# Side-chain replacements in an antibody Fv against ribonuclease VapC

Target, the bacterial ribonuclease VapC: MILCDTNILIEFYRGRADVIETLSAVGVSGLAVSVITVGELYFGARDKREMKTLRENLSLLRQLPIDKEISRLHLELLEKYSLSHRLNIPDALIAATALHYSIPLYTLNVKDFHYISGLDLYK

Starting antibody Fv: VH: QVQLVQSGAEVKKPGASVKVSCKASGYSLTDLPMNWMRQAPGQGLEWMGWIWQFLKFITYADKFQGRVTFTLDTSISTAYMELSRLRSDDTAVYYCARRKEERDGFGYWGQGTLVTVSS VL: DVVMTQSPLSLPVTLGQPASISCRSSQSVVFLFGVNVLHWYLQKPGQSPQLLIYLVSNRFSGVPDRFSGSGSGTDFTLKISRVEAEDVGVYYCMQSTDGTRTFGQGTKLEIK

Predicted starting complex, target first:
């Protein structure tokens, strides 16, 4: 199972072939998203048709909720990395989710995550 | 420039095993899946499966489950396909292949390895 | 398993004339967001297969613009607008949805 960063789903939607190959090779049952990623994609929807498309397709993926442990962990990450590396809240929640479930994070923005101890990145 | 160079042709008896190598140059062996195909004489292409080291995924096509093993040696950038309990209908050209970095589909193919199984 | 069925299996064509090859899947090859994960390969005599078209309609690097792909869902077509002698070989469609890959039987294109 891999956790897909928000930008991965954006680039998939834009037709980026290597992202499409990676996600189709893993298959839907091996793909997860944080509820933060779902929220970010919904917030960016331009109209009701795009919102419906996002809802229908994202429902096929495993959507990982923010639980008590992820909530605690993201605060620890922010305390450790916010001042030194400008870690923001959405990225901290996504990283905490990957760490909590012990799964790799698939991201195109390796520089935004590589400093986080214990986090496995797939690029 | 990426190249996939396979080991030479082999002749085997029924019941033996064969191990075909595929050396990758100019590219990371672990980050993308390495696919294996075969083609019997005068027949079509048949997908055998793939190995994706980073995600620790190995998929064997149902037909080959239990007889085929995919491995990697990252120190020499080489992928291996081993097929056991060979039969005469395993006579085929075996190919390794993978995608080109920013494309889908198999953009890079090895030259093929003929495996002949005869008594 | 997804079964890919090509037609025709043998395609004799006169030089300079168009050619068309059909590929049908037993199940939809549509992945997330309506993306059809279907590719086309050519195997010229004595050579390894080579990628022609990826994701239905995208020509691979170095593929002439006389090759085009189309289709969706379960029905796909490869077209050659004007067949040249170098186009001789066996054409394969391949689906790559759901973590596995399946080739069609092949279509042998030859000059008559």

Binder residues carry the prefix H: (heavy chain) or L: (light chain), and target residues have none. Numbering is sequential along each chain and follows no antibody scheme. All structures and binding effects here come from computation, not measurement.

The site centres on the target helix spanning Ala17 to Val26. CDR-H3 lies by its acidic residues, Asp18 and Glu21, and CDR-L3 meets Glu21 and Ser24. On one flank, CDR-L1 covers a nonpolar patch that includes Phe12, Val28 and Leu60. On the other, CDR-H2 reaches Pro104 and Tyr122.

## 1. L:T97L

L:Thr97, in CDR-L3, only grazes Ser24. Carrying L:T97L, the binder forms a predicted interaction with the target that is stronger than that of the starting design, and the replacement is kept.

Leucine makes equally little contact, so direct packing does not explain the gain. The loop may settle differently: L:Gly99 gains a backbone hydrogen bond with Ala25, while L:Val37 leaves Ser24.

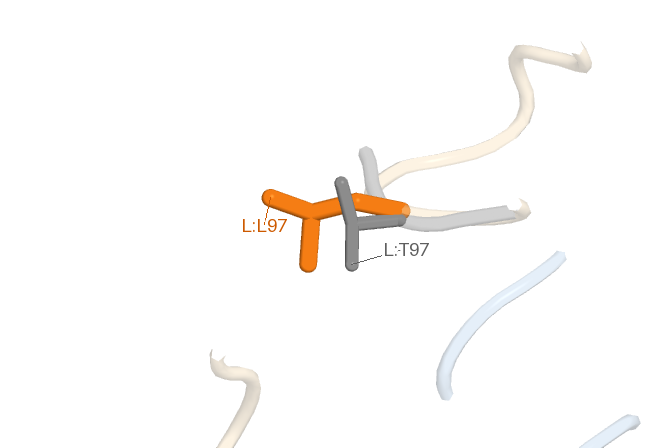
L:T97L, with the old side chain gray and the new one orange; target residues, blue in close-ups, are too distant to appear here. Here and below, any dashes link polar atoms that lie close in one sampled model; only those that persist from model to model count as bonds in the text.

## 2. H:F54W

H:Phe54, in CDR-H2, rests against Pro104, Leu121 and Tyr122. The binder bearing H:F54W is predicted to stick to the target far worse than the best design so far, so phenylalanine stays.

Tryptophan keeps those partners and adds a hydrogen bond to the Leu121 backbone. However, H:Trp52 and L:Gly99 lose their contacts with Ala25, and H:Arg99 loses its hydrogen bond to Asp18. The larger ring may nudge the binder away from the central helix.

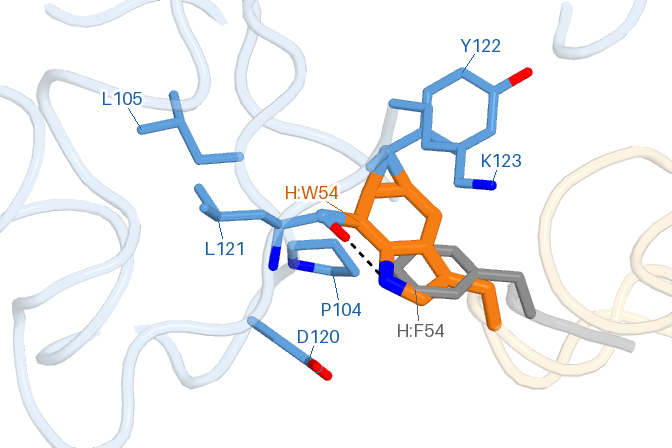
H:F54W beside target Pro104, Leu121 and Tyr122.

## 3. H:G105H + L:F31W + L:R101V

L:Phe31, in CDR-L1, nestles among Phe12, Leu23, Ser24 and Val28. H:Gly105 in CDR-H3 just brushes Glu21, as L:Arg101 in CDR-L3 does Ala25. For these replacements together, the model expects binding to fall far below that of the best design so far, and none is kept.

The variant cannot be placed reliably on the target, so its contacts are unknown. Crowding by tryptophan is plausible, but the other replacements could equally be responsible.

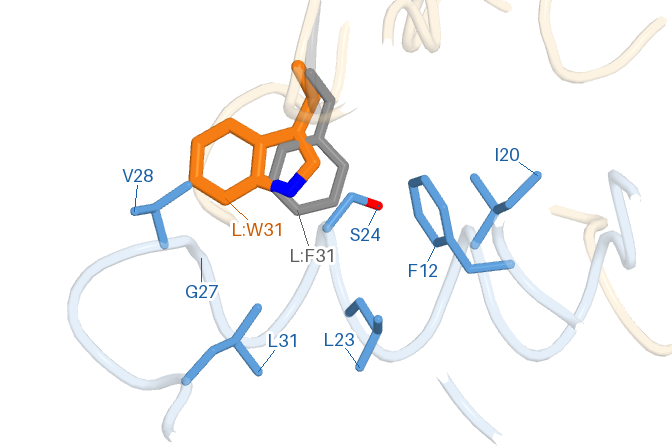
L:F31W, with the variant overlaid on the earlier pose, near target Phe12, Leu23, Ser24 and Val28.

## 4. H:F57M + H:R103F + L:F33I

L:Phe33, in CDR-L1, contacts Phe12, Tyr13, Thr53, Leu54 and Asn57, and its backbone hydrogen-bonds to Asn57. H:Phe57 in CDR-H2 skims Val26, and H:Arg103 in CDR-H3 skims Ala17 and Asp18. This variant is expected to bind far less avidly than the best design so far and is dropped.

L:Ile33 lies against Glu56, Asn57 and Leu60, without the hydrogen bond or the aromatic partners. H:Met57 has no stable contact, and H:Phe103 remains peripheral. Losing the ring beside Phe12 and Tyr13 is a likely cause, though this step does not isolate it.

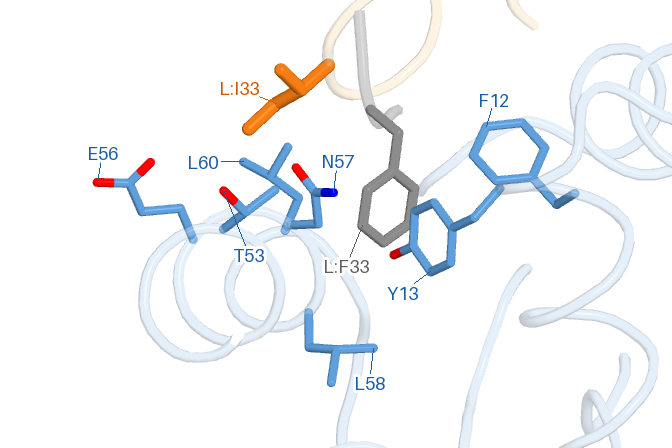
L:F33I with target Phe12, Tyr13, Glu56, Asn57 and Leu60.

## 5. H:D104A

H:Asp104, in CDR-H3, has no stable target contact at this stage, although it sits close to Glu21 in the starting design. In terms of predicted binding, H:D104A makes the binder superior to the best design so far, and it is carried forward.

Alanine settles against Glu21. Removing a negative charge probably relieves repulsion from that glutamate. This apparently outweighs the loss of the H:Phe54 contact with Pro104 and the H:Arg99 hydrogen bond to Asp18.

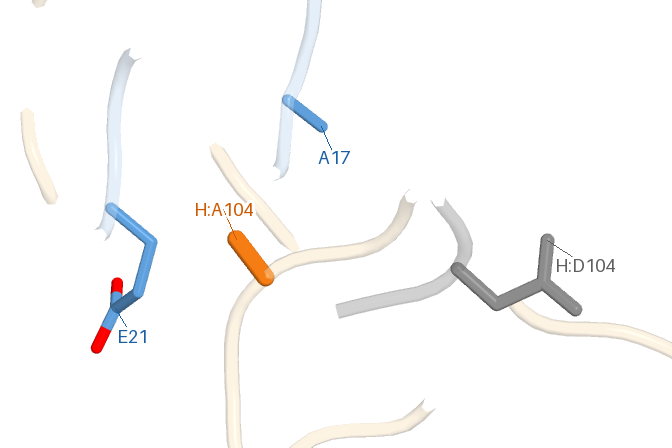
H:D104A, with the old binder overlaid on the new pose, near target Ala17 and Glu21.

## 6. H:W50F + H:F54A + H:F57M

In CDR-H2, H:Trp50 lightly touches Ala25, H:Phe54 lies against Leu121 and Tyr122, and H:Phe57 now rests on Val26. Carrying all three replacements, the binder forms a modelled interaction that is stronger than that of the best design so far. All are kept.

H:Phe50 still grazes Ala25, H:Ala54 retains Tyr122, and H:Met57 covers Val26. In CDR-L3, L:Ser96 and L:Asp98 gain backbone hydrogen bonds to Ser24, while L:Gly99 loses its bond with Ala25. A less bulky CDR-H2 may let both chains seat better, but no single replacement can be credited.

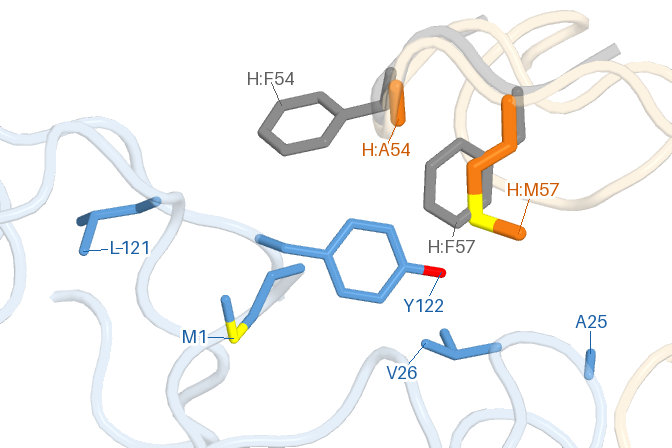
H:F54A + H:F57M near target Ala25, Val26, Leu121 and Tyr122.

## 7. L:L32S

L:Leu32, in CDR-L1, sits among Phe12, Val28, Leu60 and Leu61. The binder bearing L:L32S is computed to stick to the target worse than the best design so far, so leucine stays.

Serine reaches only Phe12, and neighbouring L:Phe33 loses Thr53. A short polar side chain probably leaves this hydrophobic patch poorly covered.

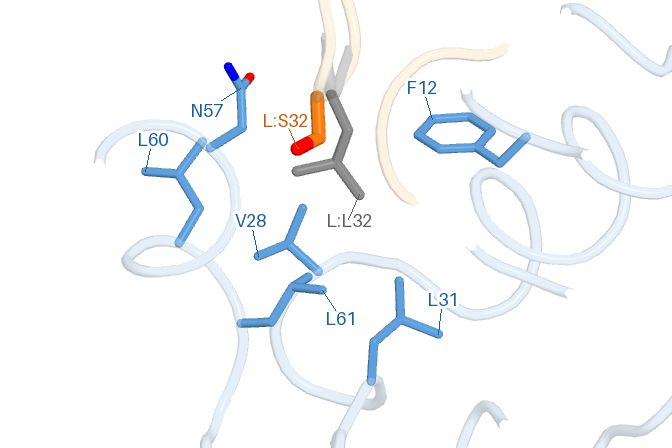
L:L32S among target Phe12, Val28, Leu60 and Leu61.

## 8. H:M57I

H:Met57, introduced in step 6, leans on Val26. For H:M57I, the model expects binding to hold at about the level of the best design so far, which keeps methionine.

Isoleucine scarcely reaches Val26, while H:Trp52 gains a hydrogen bond to Tyr122. Either these changes offset each other or close packing here matters little.

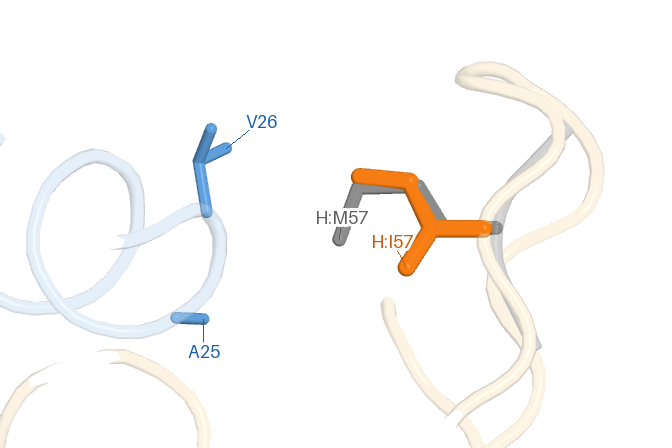
H:M57I beside target Ala25 and Val26.

## 9. H:L55D

H:Leu55, in CDR-H2, contacts Ile2, Pro104 and Tyr122. The H:L55D variant is predicted to bind far less avidly than the best design so far and is set aside.

Aspartate finds no lasting contact. H:Asp31 loses its backbone hydrogen bond to Tyr122, and H:Trp52 trades Thr22 and Ala25 for Lys123. Burying a carboxylate against nonpolar groups is costly, which may explain the rearrangement.

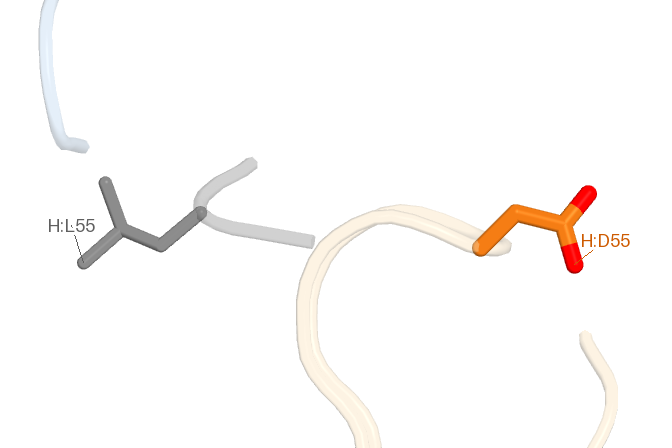
H:L55D, with the old binder overlaid on the new pose and no target residue near enough to draw.

## 10. H:A104H

H:Ala104, introduced in step 5, touches Glu21. In terms of computed binding, H:A104H leaves the binder roughly on par with the best design so far, and alanine stays.

Histidine reaches both Ala17 and Glu21, and H:Arg99 regains its bond to Asp18, but CDR-L3 loses hydrogen bonds to Ser24. Tolerance of a larger residue suggests that step 5 owes more to removing charge than to reducing size.

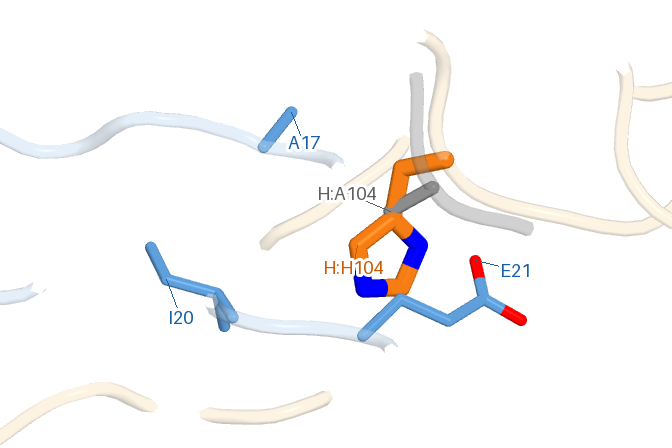
H:A104H near target Ala17, Ile20 and Glu21.

## 11. L:F33Y + L:V35L + L:S96R

In CDR-L1, L:Phe33 spans Phe12, Tyr13, Thr53, Leu54 and Asn57, and L:Val35 touches Phe12 and Ile20. In CDR-L3, the L:Ser96 backbone bonds to Ser24. Carrying these replacements, the binder forms a predicted interaction far weaker than that of the best design so far. None is retained.

L:Tyr33 loses Thr53 and Leu54, whereas L:Leu35 keeps its partners. L:Arg96 forms a salt bridge with Glu21, but L:Asp98 loses its hydrogen bonds to Ser24 and its contact with Gly27. Added bulk may disturb both loops, although the individual effects cannot be separated.

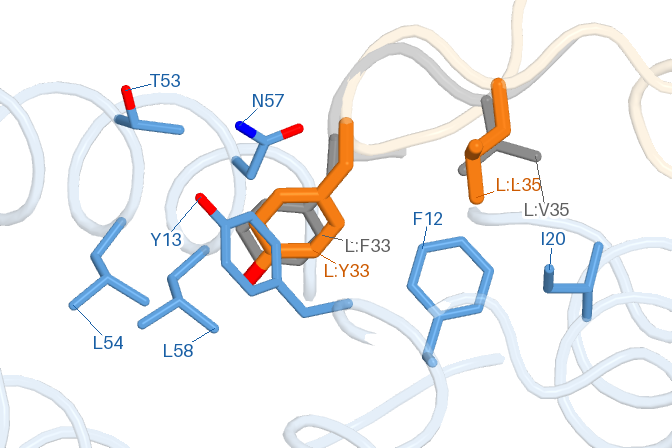
L:F33Y + L:V35L with target Phe12, Tyr13, Ile20, Thr53, Leu54 and Asn57.

## 12. L:D98L

L:Asp98, in CDR-L3, lies against Gly27 and hydrogen-bonds to Ser24 through its backbone and to the Val28 backbone through its side chain. The binder bearing L:D98L is expected to stick worse than the best design so far, so aspartate remains.

Leucine only brushes Ser24 and Gly27, and those bonds disappear. The exposed backbone just past the helix seems to favor a hydrogen-bond acceptor over a nonpolar group.

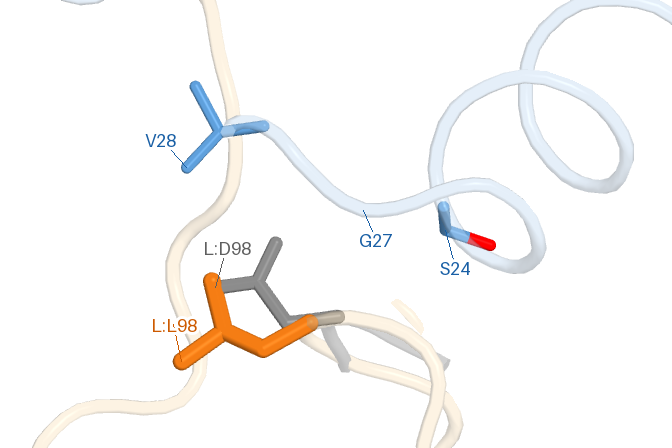
L:D98L beside target Ser24, Gly27 and Val28.

## 13. L:L55V

L:Leu55, in CDR-L2, covers Ala17 and Ile20. For L:L55V, the model expects binding to fall relative to the best design so far, and leucine is retained.

Valine keeps only Ile20. Elsewhere, L:Arg101 loses its salt bridge with Glu21 and L:Asp98 loses a bond to Ser24. The shorter side chain probably supports the light chain less well along the helix.

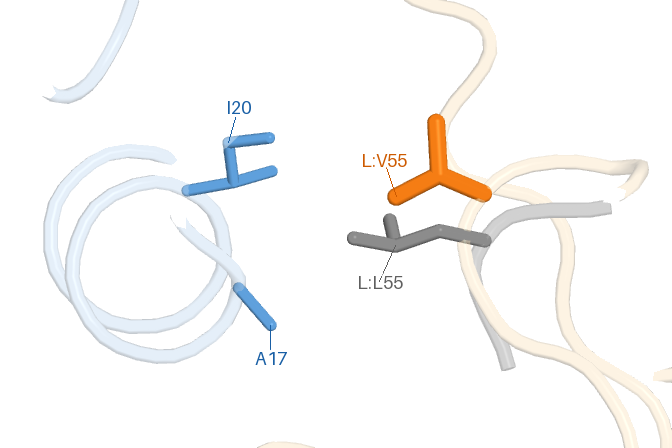
L:L55V beside target Ala17 and Ile20.

## 14. H:E102G

H:Glu102, in CDR-H3, has only glancing contact with Ala17 and Asp18. The H:E102G variant is predicted to bind about as well as the best design so far and is not adopted.

Glycine is similarly marginal, and other contacts are unchanged. This glutamate may be too exposed to solvent for its charge to matter.

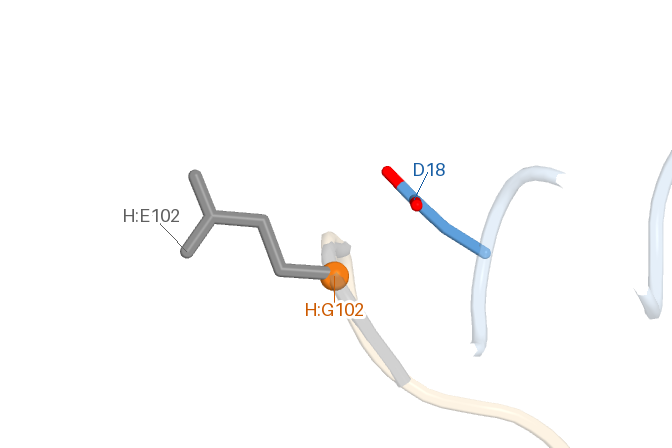
H:E102G near target Asp18.

## 15. H:L55H

This step returns to H:Leu55 and its partners Ile2, Pro104 and Tyr122. In terms of modelled binding, H:L55H makes the binder far inferior to the best design so far, so leucine stays.

Histidine hydrogen-bonds to Tyr122 and the Lys123 backbone but leaves Ile2 and Pro104. H:Asp31 again loses its bond to Tyr122. Together with step 9, this suggests that polar groups cannot replace the hydrophobic packing here.

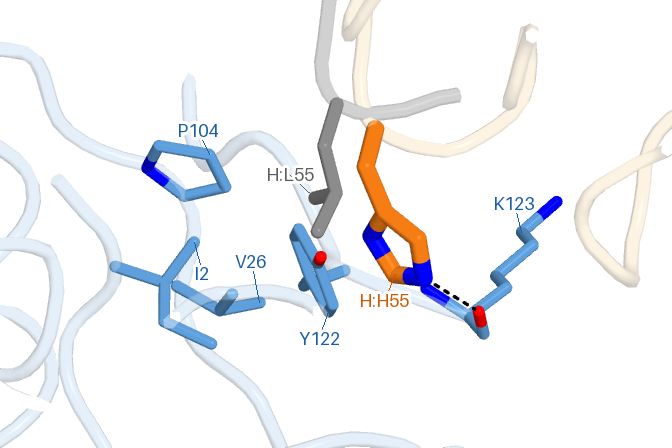
H:L55H with target Ile2, Pro104, Tyr122 and Lys123.

## 16. H:R103N

H:Arg103, in CDR-H3, skirts Ala17, Asp18 and Glu21. Carrying H:R103N, the binder forms a predicted interaction that about matches that of the best design so far, which remains unchanged.

Asparagine touches the same residues just as lightly. Despite the nearby acids, a positive charge here appears to add little.

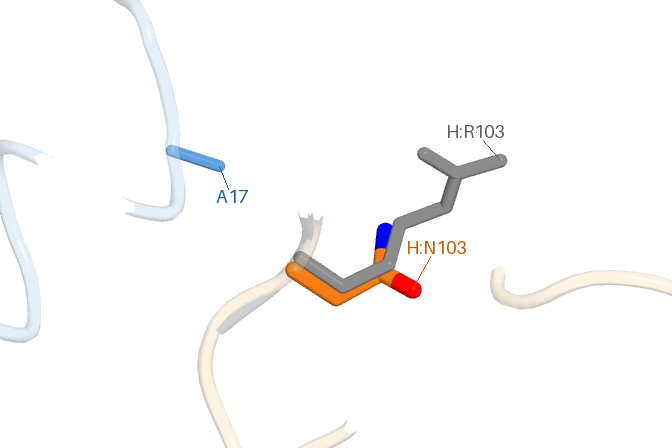
H:R103N near target Ala17.

## The best design and what the target favors

The best design overall comes from step 6 and carries H:W50F + H:F54A + H:F57M + H:D104A + L:T97L. It is predicted to bind far better than the starting design, and its interface is modelled with confidence.

Final sequence: VH: QVQLVQSGAEVKKPGASVKVSCKASGYSLTDLPMNWMRQAPGQGLEWMGFIWQALKMITYADKFQGRVTFTLDTSISTAYMELSRLRSDDTAVYYCARRKEERAGFGYWGQGTLVTVSS VL: DVVMTQSPLSLPVTLGQPASISCRSSQSVVFLFGVNVLHWYLQKPGQSPQLLIYLVSNRFSGVPDRFSGSGSGTDFTLKISRVEAEDVGVYYCMQSLDGTRTFGQGTKLEIK

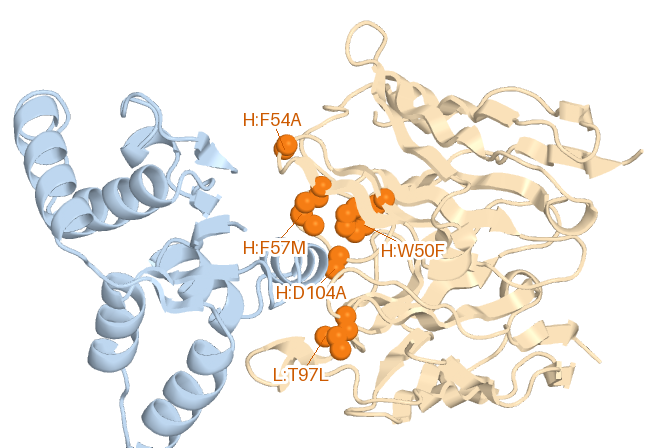
The final complex, with the target pale blue, the binder pale orange and side chains that differ from the start as orange spheres.

The predictions favor hydrophobic anchors on both flanks of the central helix. L:Phe31, L:Leu32 and L:Phe33 cover the patch around Phe12, while H:Leu55 covers Ile2, Pro104 and Tyr122, with H:Trp52 alongside. Along the helix, they favor the reach of L:Leu55, a hydrogen-bond acceptor at L:Asp98, and an uncharged residue such as H:Ala104 facing Glu21. L:Leu97 is preferred to threonine, apparently for indirect reasons. H:Met57, H:Glu102 and H:Arg103 each tolerate the single replacement tried.

They disfavor polar replacements for L:Leu32 or H:Leu55, aspartate at H:104 and tryptophan at H:54. Changing the CDR-L1 phenylalanines also looks risky, although that evidence comes only from combined replacements. In these models, a new hydrogen bond or salt bridge does not ensure stronger predicted binding when established contacts are lost with it.